A two-helix minibinder against a clostridial DUF1836 protein

Our starting design is a 70-residue minibinder, two helices joined by an acidic loop, lying against a DUF1836 domain-containing protein from Clostridia. Every structure and binding effect here is computed, and none is measured.

The target: MKIEAQNLIDYHCPRWNELPEIELYIDQVICVLQNNLAIFLKEENTPVITPNMINNYVKQEVLMPPIKKKYSKTHLAYLFVICILKRLMSISEINESIKSMKKSYSVEDGYNVFCEELEKALKKAFNPTEEIEPIFKEEDTREYATLKAIVSAFANCILVDKLILLRK

The starting design: EDEILEFMIEFMRFLLRRIRENIRRSDDDDDDDDDDDDDDRRRTTMGYIAALGFLLRQYYLYRRFLERRR

Folding the sequences together gives this model.
């Protein structure tokens, strides 16, 4: 449990330049997501995401369709974000959040900011001795404030999940 | 009047709706024999409460920051 908490404090969300440059088939996409996101699950054997869920995101136009059954780096970035957001939000709310972010950010910049803020939120949630500082600033755009609020809420949900699992 | 304050109030209301929805489902499912489902719903509700508490603290800190600038 101490080791698991330290892994969450030190969680590394792979940045855009760390994502595979080679396009991937759906099973390979799921492997990448599982390897990086299973730490957030109650049980390690539970799938982070299934092929049916990915197909539904495509049908609902939250995720662009693959080309010749292959998924790009852009698909991976979307799916990382979707896997975190689905903890808190419906598919409709996820779609609106992504659309809103795209008005102000490129996919690469938005994804990297998301990773940075997620890592900060996890450190704050799992490091109880850190002095609490404001995360919202007057100059923040609504989109950036929303991003910080969402990842902070997610991190606190993960904290509760881990605390309850210690109880059994 | 402050856009960040309005945003924070709206987001906290969103979390309150999630909490209310989970409590309503728990009342509707009183005779559910699957203890794992009840534990998951309780964990989810407690997670939203923790997130709400964190954001309420952030709201207080932000208001105090704005007041100090006078």
């Amino acid at each position: 449990m101490k080791i698991e908490a330290q892994n969450l404090i030190d969680y590394h969300c792979p940045r855009w330049n760390e994502l595979p440059e080679i396009e991937l088939y759906i099973d390979q996409v799921i492997c990448v997501l599982q390897n990086n996101l299973a730490i957030f699950l109650k049980e390690e054997n539970t799938p982070v995401i299934t092929p049916n869920m990915i197909n539904n995101y495509v049908k609902q136009e939250v995720l662009m369709p693959p080309i010749k059954k292959k998924y790009s780096k852009t698909h991976l970035a979307y799916l990382f974000v979707i896997c975190i957001l689905k903890r808190l939000m419906s598919i409709s709310e996820i779609n609106e959040s992504i659309k809103s972010m795209k008005k102000s950010y490129s996919v690469e910049d938005g994804y990297n900011v998301f990773c940075e803020e997620l890592e900060k939120a996890l450190k704050k949630a799992f490091n109880p001795t850190e002095e609490i500082e404001p995360i919202f600033k007057e100059e923040d755009t609504r989109e950036y404030a929303t991003l910080k609020a969402i990842v902070s809420a997610f991190a606190n949900c993960i904290l509760v999940d881990k605390l309850i699992l210690l109880r059994k | 009047e402050d856009e960040i304050l309005e945003f924070m109030i709206e987001f906290m209301r969103f979390l309150l709706r999630r909490i209310r929805e989970n409590i309503r489902r728990s009342d509707d499912d009183d005779d559910d024999d699957d203890d794992d489902d009840d534990d998951d719903r309780r964990r989810t509700t407690m997670g939203y409460i923790a997130a709400l508490g964190f954001l309420l603290r952030q709201y207080y800190l932000y208001r105090r920051f704005l007041e100090r600038r006078r």

The binder's Phe7, Phe11, Ala51 and Leu55 cover a target helix around Ala149 and Ala153. Its Gln58, Leu61 and Tyr62 follow a target loop from Glu133 to Glu138. Each mutant edits the binder and is compared with the running best.

Here we examine phenylalanine 11 to tryptophan, phenylalanine 14 to valine and methionine 46 to phenylalanine. Predicted binding is greatly diminished, and no reliable complex emerges. Originally, Phe11 rests on the target's Ala149, Ile150 and Ala153, Phe14 grazes its Leu88, and Met46 meets its Ile164. Tryptophan may be too bulky, but any of these edits could be responsible.

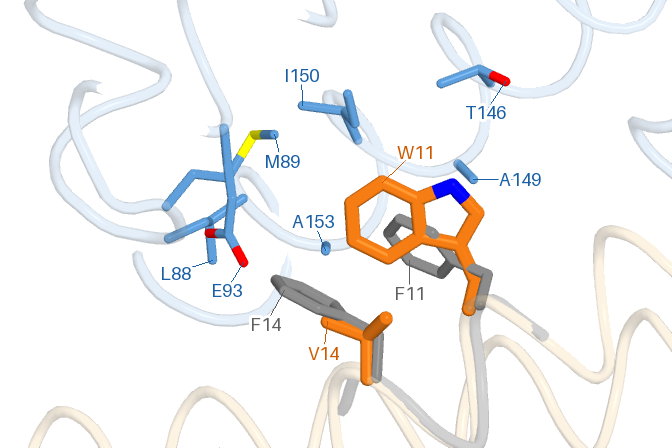
Phenylalanine 11 to tryptophan and phenylalanine 14 to valine near the target's Leu88, Ala149 and Ala153, with old side chains gray, new ones orange and target residues blue. These views use one predicted model apiece and draw its polar contacts as dashes; the text goes by what most predictions agree on, which may be fewer bonds.

Changing phenylalanine 11 to tyrosine and alanine 50 to arginine seems to hurt badly, leaving the modelled placement uncertain. Tyrosine brings a hydroxyl to a nonpolar patch, while arginine adds bulk and charge where alanine just brushes the target's Asn156 and Val160. Either could be costly.

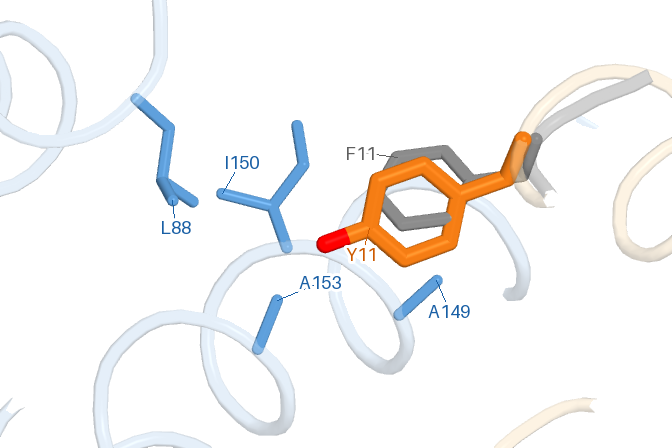
Phenylalanine 11 to tyrosine, overlaid on the earlier pose, near the target's Ala149, Ile150 and Ala153.

Aspartate 40 to glutamate with glutamine 58 to leucine probably impairs binding severely, again without a dependable pose. Glutamate keeps the charge that pairs Asp40 with the target's Lys42. Leucine, though, cannot make glutamine's hydrogen bonds to the target backbone at Glu133 and Ile135, so it is the likelier suspect.

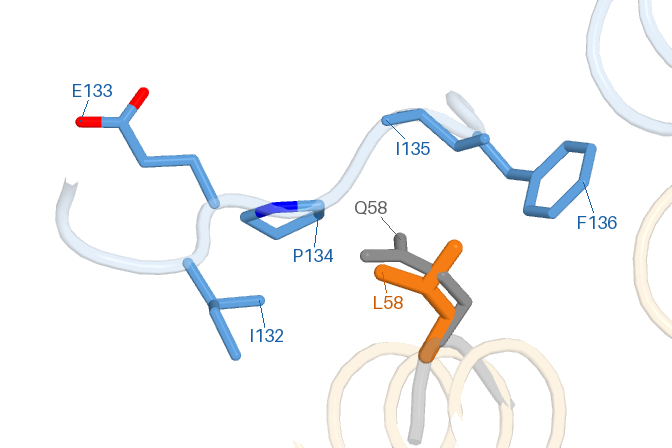
Glutamine 58 to leucine, overlaid on the earlier pose, beside the target's Glu133, Ile135 and Phe136.

When introduced together, phenylalanine 11 to methionine, glutamine 58 to tyrosine and tyrosine 62 to glutamine sharply impair predicted binding. No convincing complex forms. The mutant gives up the ring on the target's Ala149, the amide that bonds to its loop, and the ring on its Phe136, and we cannot separate those losses.

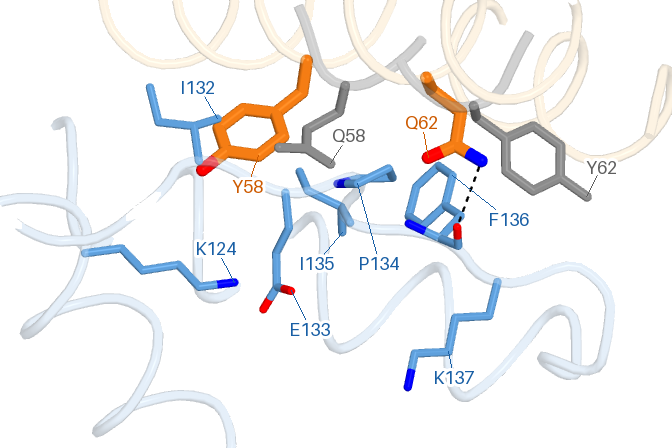
Glutamine 58 to tyrosine and tyrosine 62 to glutamine along the target's Glu133 to Lys137.

Introduce phenylalanine 65 to tyrosine and what you get is an improvement in predicted binding. Phenylalanine only skims the target's Glu138, whereas tyrosine settles on its Pro134. The binder's Arg68 and Arg69 gain salt bridges to Glu133 and Glu139, and its Arg57 bonds to the Glu131 backbone. A ring with a polar tip plausibly suits this acidic loop. This becomes the running best.

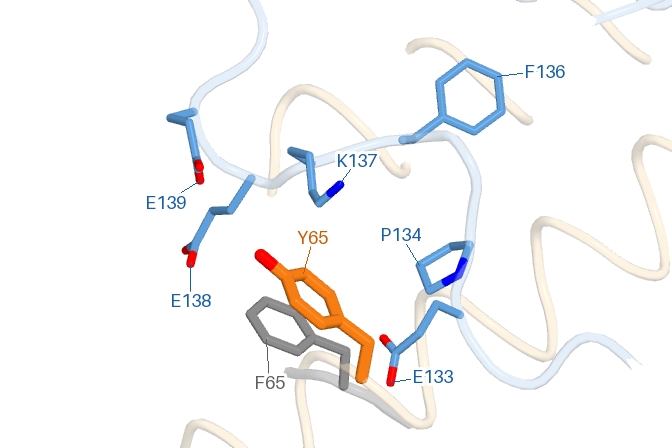
Phenylalanine 65 to tyrosine near the target's Pro134, Glu138 and Glu139.

Now consider methionine 8 to isoleucine. Computed binding is essentially unaffected. Both side chains lean on the target's Phe136, so either hydrophobic shape apparently serves. The running best stays.

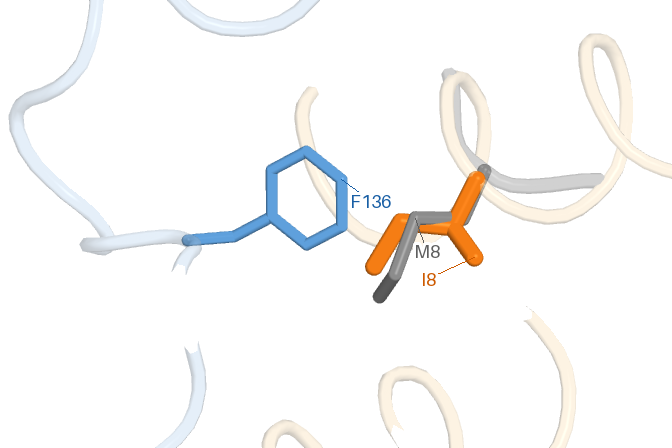
Methionine 8 to isoleucine beside the target's Phe136.

The tyrosine 62 to methionine change seems to hurt in the prediction. Methionine touches the same target residues, Pro134 and Phe136 through Glu138, but the binder's Arg68 loses its bridge to Glu133, and its Arg69 the bridge to Glu139. Perhaps a flat, rigid ring steadies this loop better than a flexible chain.

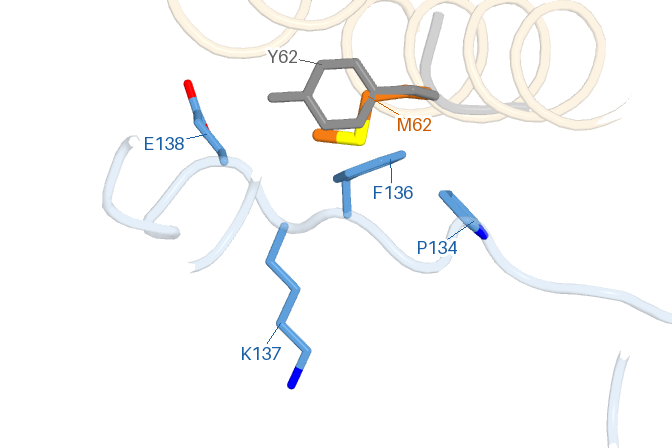
Tyrosine 62 to methionine near the target's Pro134, Phe136 and Glu138.

Leucine 61 to alanine probably makes little difference to binding. Alanine still reaches the target's Pro134 but lets go of Ile132, which the binder's Arg57 picks up. That may compensate, even though Arg68 loses its salt bridge. We keep leucine.

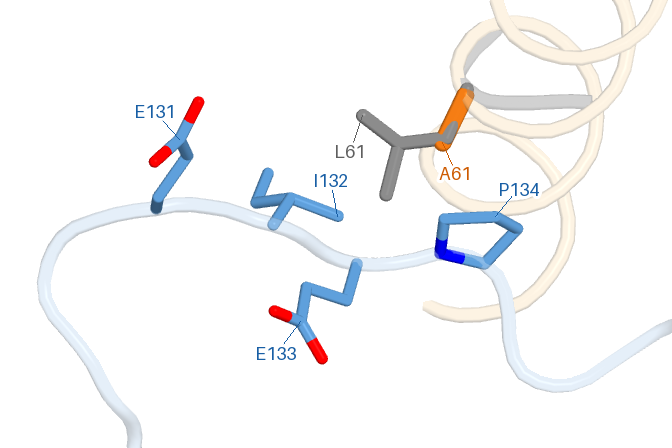
Leucine 61 to alanine beside the target's Ile132 and Pro134.

When introduced into this binder, methionine 8 to isoleucine and arginine 43 to isoleucine improve predicted binding. Ile8 still meets the target's Phe136 and was neutral alone, which points to position 43. There, the contact moves from the target's Ile164 to its Arg87 and Cys157. Arginine started out near the target's Lys42, so shedding positive charge may help. Both edits join the running best.

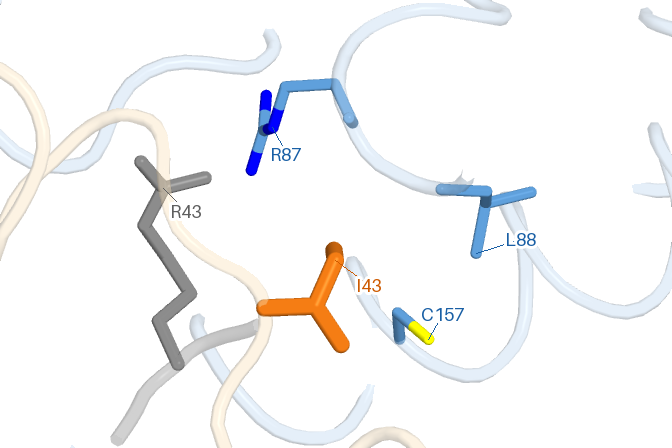
Arginine 43 to isoleucine, with the old binder overlaid on the new pose, near the target's Arg87 and Cys157.

Introduce tyrosine 62 to arginine and you get a decline in predicted binding. Arginine forms a salt bridge with the target's Glu138 but abandons Pro134, Phe136 and Lys137. As with methionine, the ring's broad surface appears to be missed, and a charge pair does not make up for it.

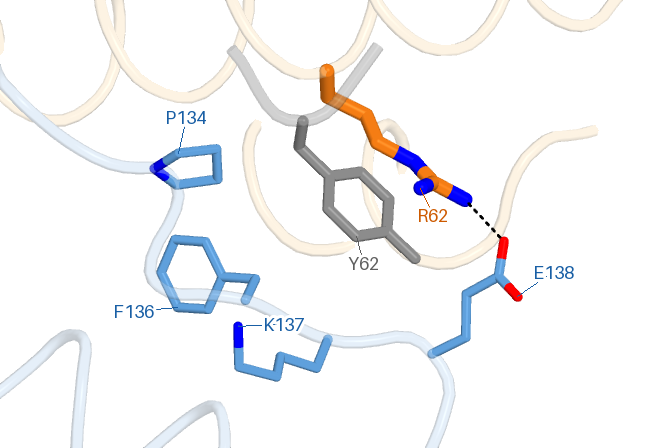
Tyrosine 62 to arginine beside the target's Pro134, Phe136 and Glu138.

Here we examine arginine 68 to threonine. Modelled binding is diminished. Short, neutral threonine cannot replace the salt bridge to the target's Glu133, and the binder's Asp40 and Arg41 lose distant contacts too. The alanine 61 mutant lost that bridge harmlessly, so it may be only part of the explanation.

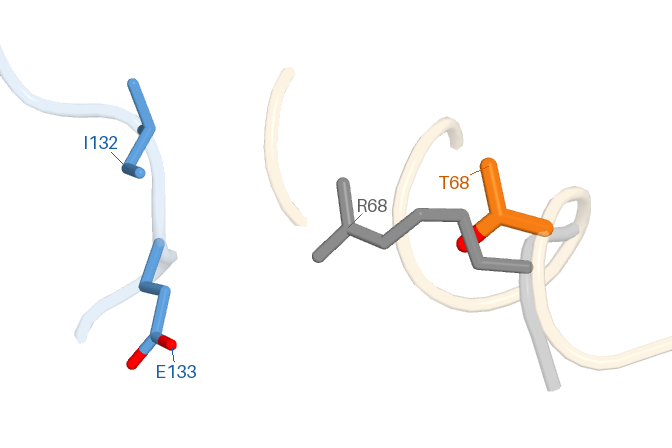
Arginine 68 to threonine near the target's Ile132 and Glu133.

Changing isoleucine 4 to methionine and arginine 17 to leucine seems to hurt computed binding. Methionine keeps the target's Phe136 but trades Glu138 and Asp140 for Ala145, while the binder's Tyr62 and Tyr65 lose some hold on the loop. Position 17 makes no lasting contact either way, so suspicion falls on position 4, without proof.

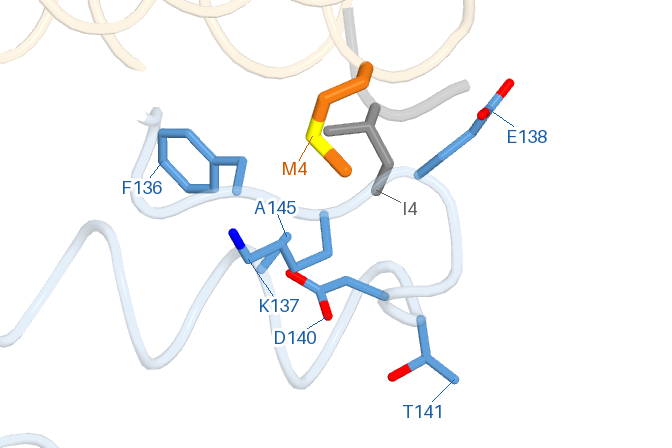
Isoleucine 4 to methionine among the target's Phe136, Asp140 and Ala145.

Isoleucine 4 to alanine, arginine 18 to methionine and phenylalanine 54 to tyrosine probably impair binding severely, with no trustworthy pose remaining. Alanine offers less surface to the target's Phe136, methionine cannot pair with its Glu93, and tyrosine adds a hydroxyl where the ring fits against its Ile135 and Ser152. The blame cannot be divided.

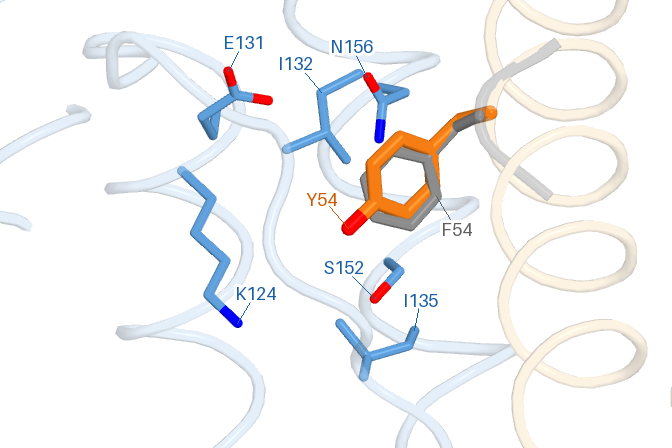
Phenylalanine 54 to tyrosine near the target's Lys124, Ile135 and Ser152.

When introduced together, aspartate 39 to serine, isoleucine 43 to glutamate and glutamine 58 to serine greatly impair predicted binding, and the pose becomes uncertain. Asp39 hardly meets the target. Glutamate puts charge where isoleucine nestles against the target's Cys157, and serine is probably too short for glutamine's bond to its Ile135 backbone. Either could matter.

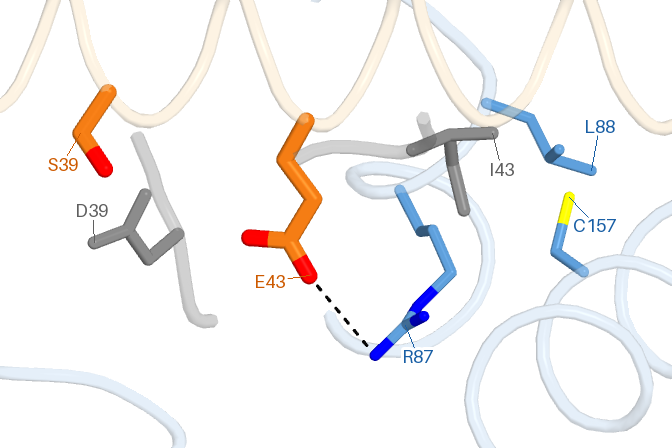
Isoleucine 43 to glutamate and aspartate 39 to serine, shown with the target's Arg87, Leu88 and Cys157.

Introduce phenylalanine 7 to valine, methionine 46 to leucine and leucine 55 to methionine, and you get an improvement in predicted binding. Valine keeps the target's Arg142, Ala145 and Thr146 but releases Phe136 and Ala149, both of which Met55 touches. Leu46 remains peripheral. The binder's Glu3 and Glu6 now engage Arg142, perhaps because a smaller residue lets their helix settle closer. No edit is isolated, and all three enter the running best.

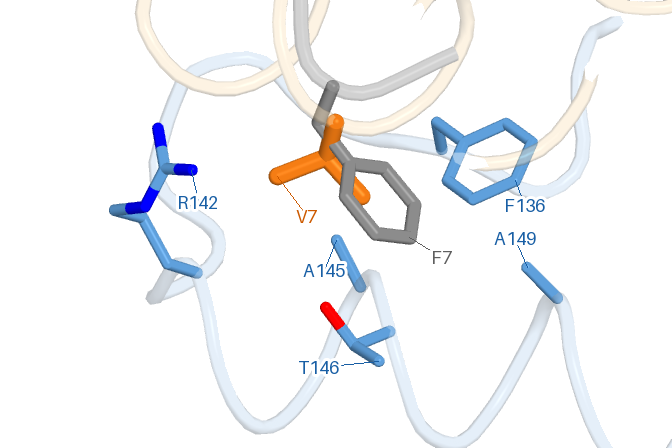
Phenylalanine 7 to valine near the target's Arg142, Ala145 and Thr146.

Now consider glutamate 3 to proline, aspartate 29 to proline and tyrosine 48 to leucine. Predicted binding is about unchanged. Pro3 still touches the target's Arg142, and position 29 stays clear of the target. Leu48 loses tyrosine's hydrogen bond to the target's Leu88 backbone, and the binder's Glu10 loses its salt bridge. The contacts don't explain why this costs so little. The running best stays.

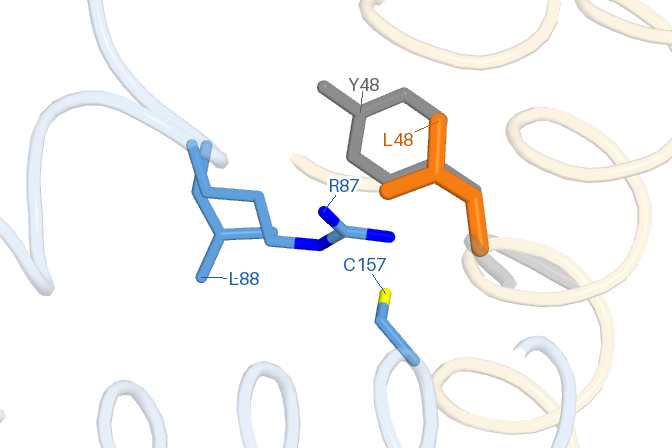
Tyrosine 48 to leucine near the target's Arg87, Leu88 and Cys157.

The overall best therefore carries Val7, Ile8, Ile43, Leu46, Met55 and Tyr65. It is predicted to bind far better than the start, with a confidently modelled interface.

Its sequence: EDEILEVIIEFMRFLLRRIRENIRRSDDDDDDDDDDDDDDRRITTLGYIAALGFMLRQYYLYRRYLERRR

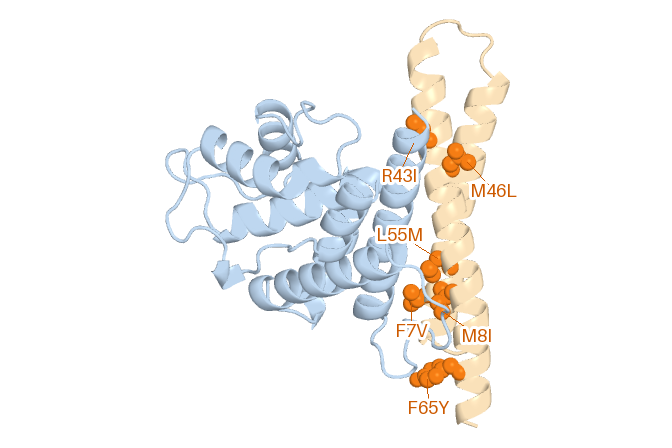
The final complex, with the target pale blue, the binder pale orange and side chains that differ from the start as orange spheres.

So what does this target want? The predictions favor nonpolar cover over its Phe136 and the helix around Ala149, supplied by the binder's Ile4, Val7, Ile8, Phe11 and Met55, with isoleucine at 43 farther along. Against the target's acidic loop, they favor tyrosines at binder positions 62 and 65, glutamine at 58 for backbone hydrogen bonding, and arginines at 68 and 69. Binder glutamates complement the target's Arg142, while positions 8 and 61 show some latitude.

The predictions argue against swapping the ring at 62 for a flexible chain, or shortening Arg68 to threonine. They also suggest leaving Phe11 and Gln58 alone: every mutant altering either fares far worse, although always in company with other edits.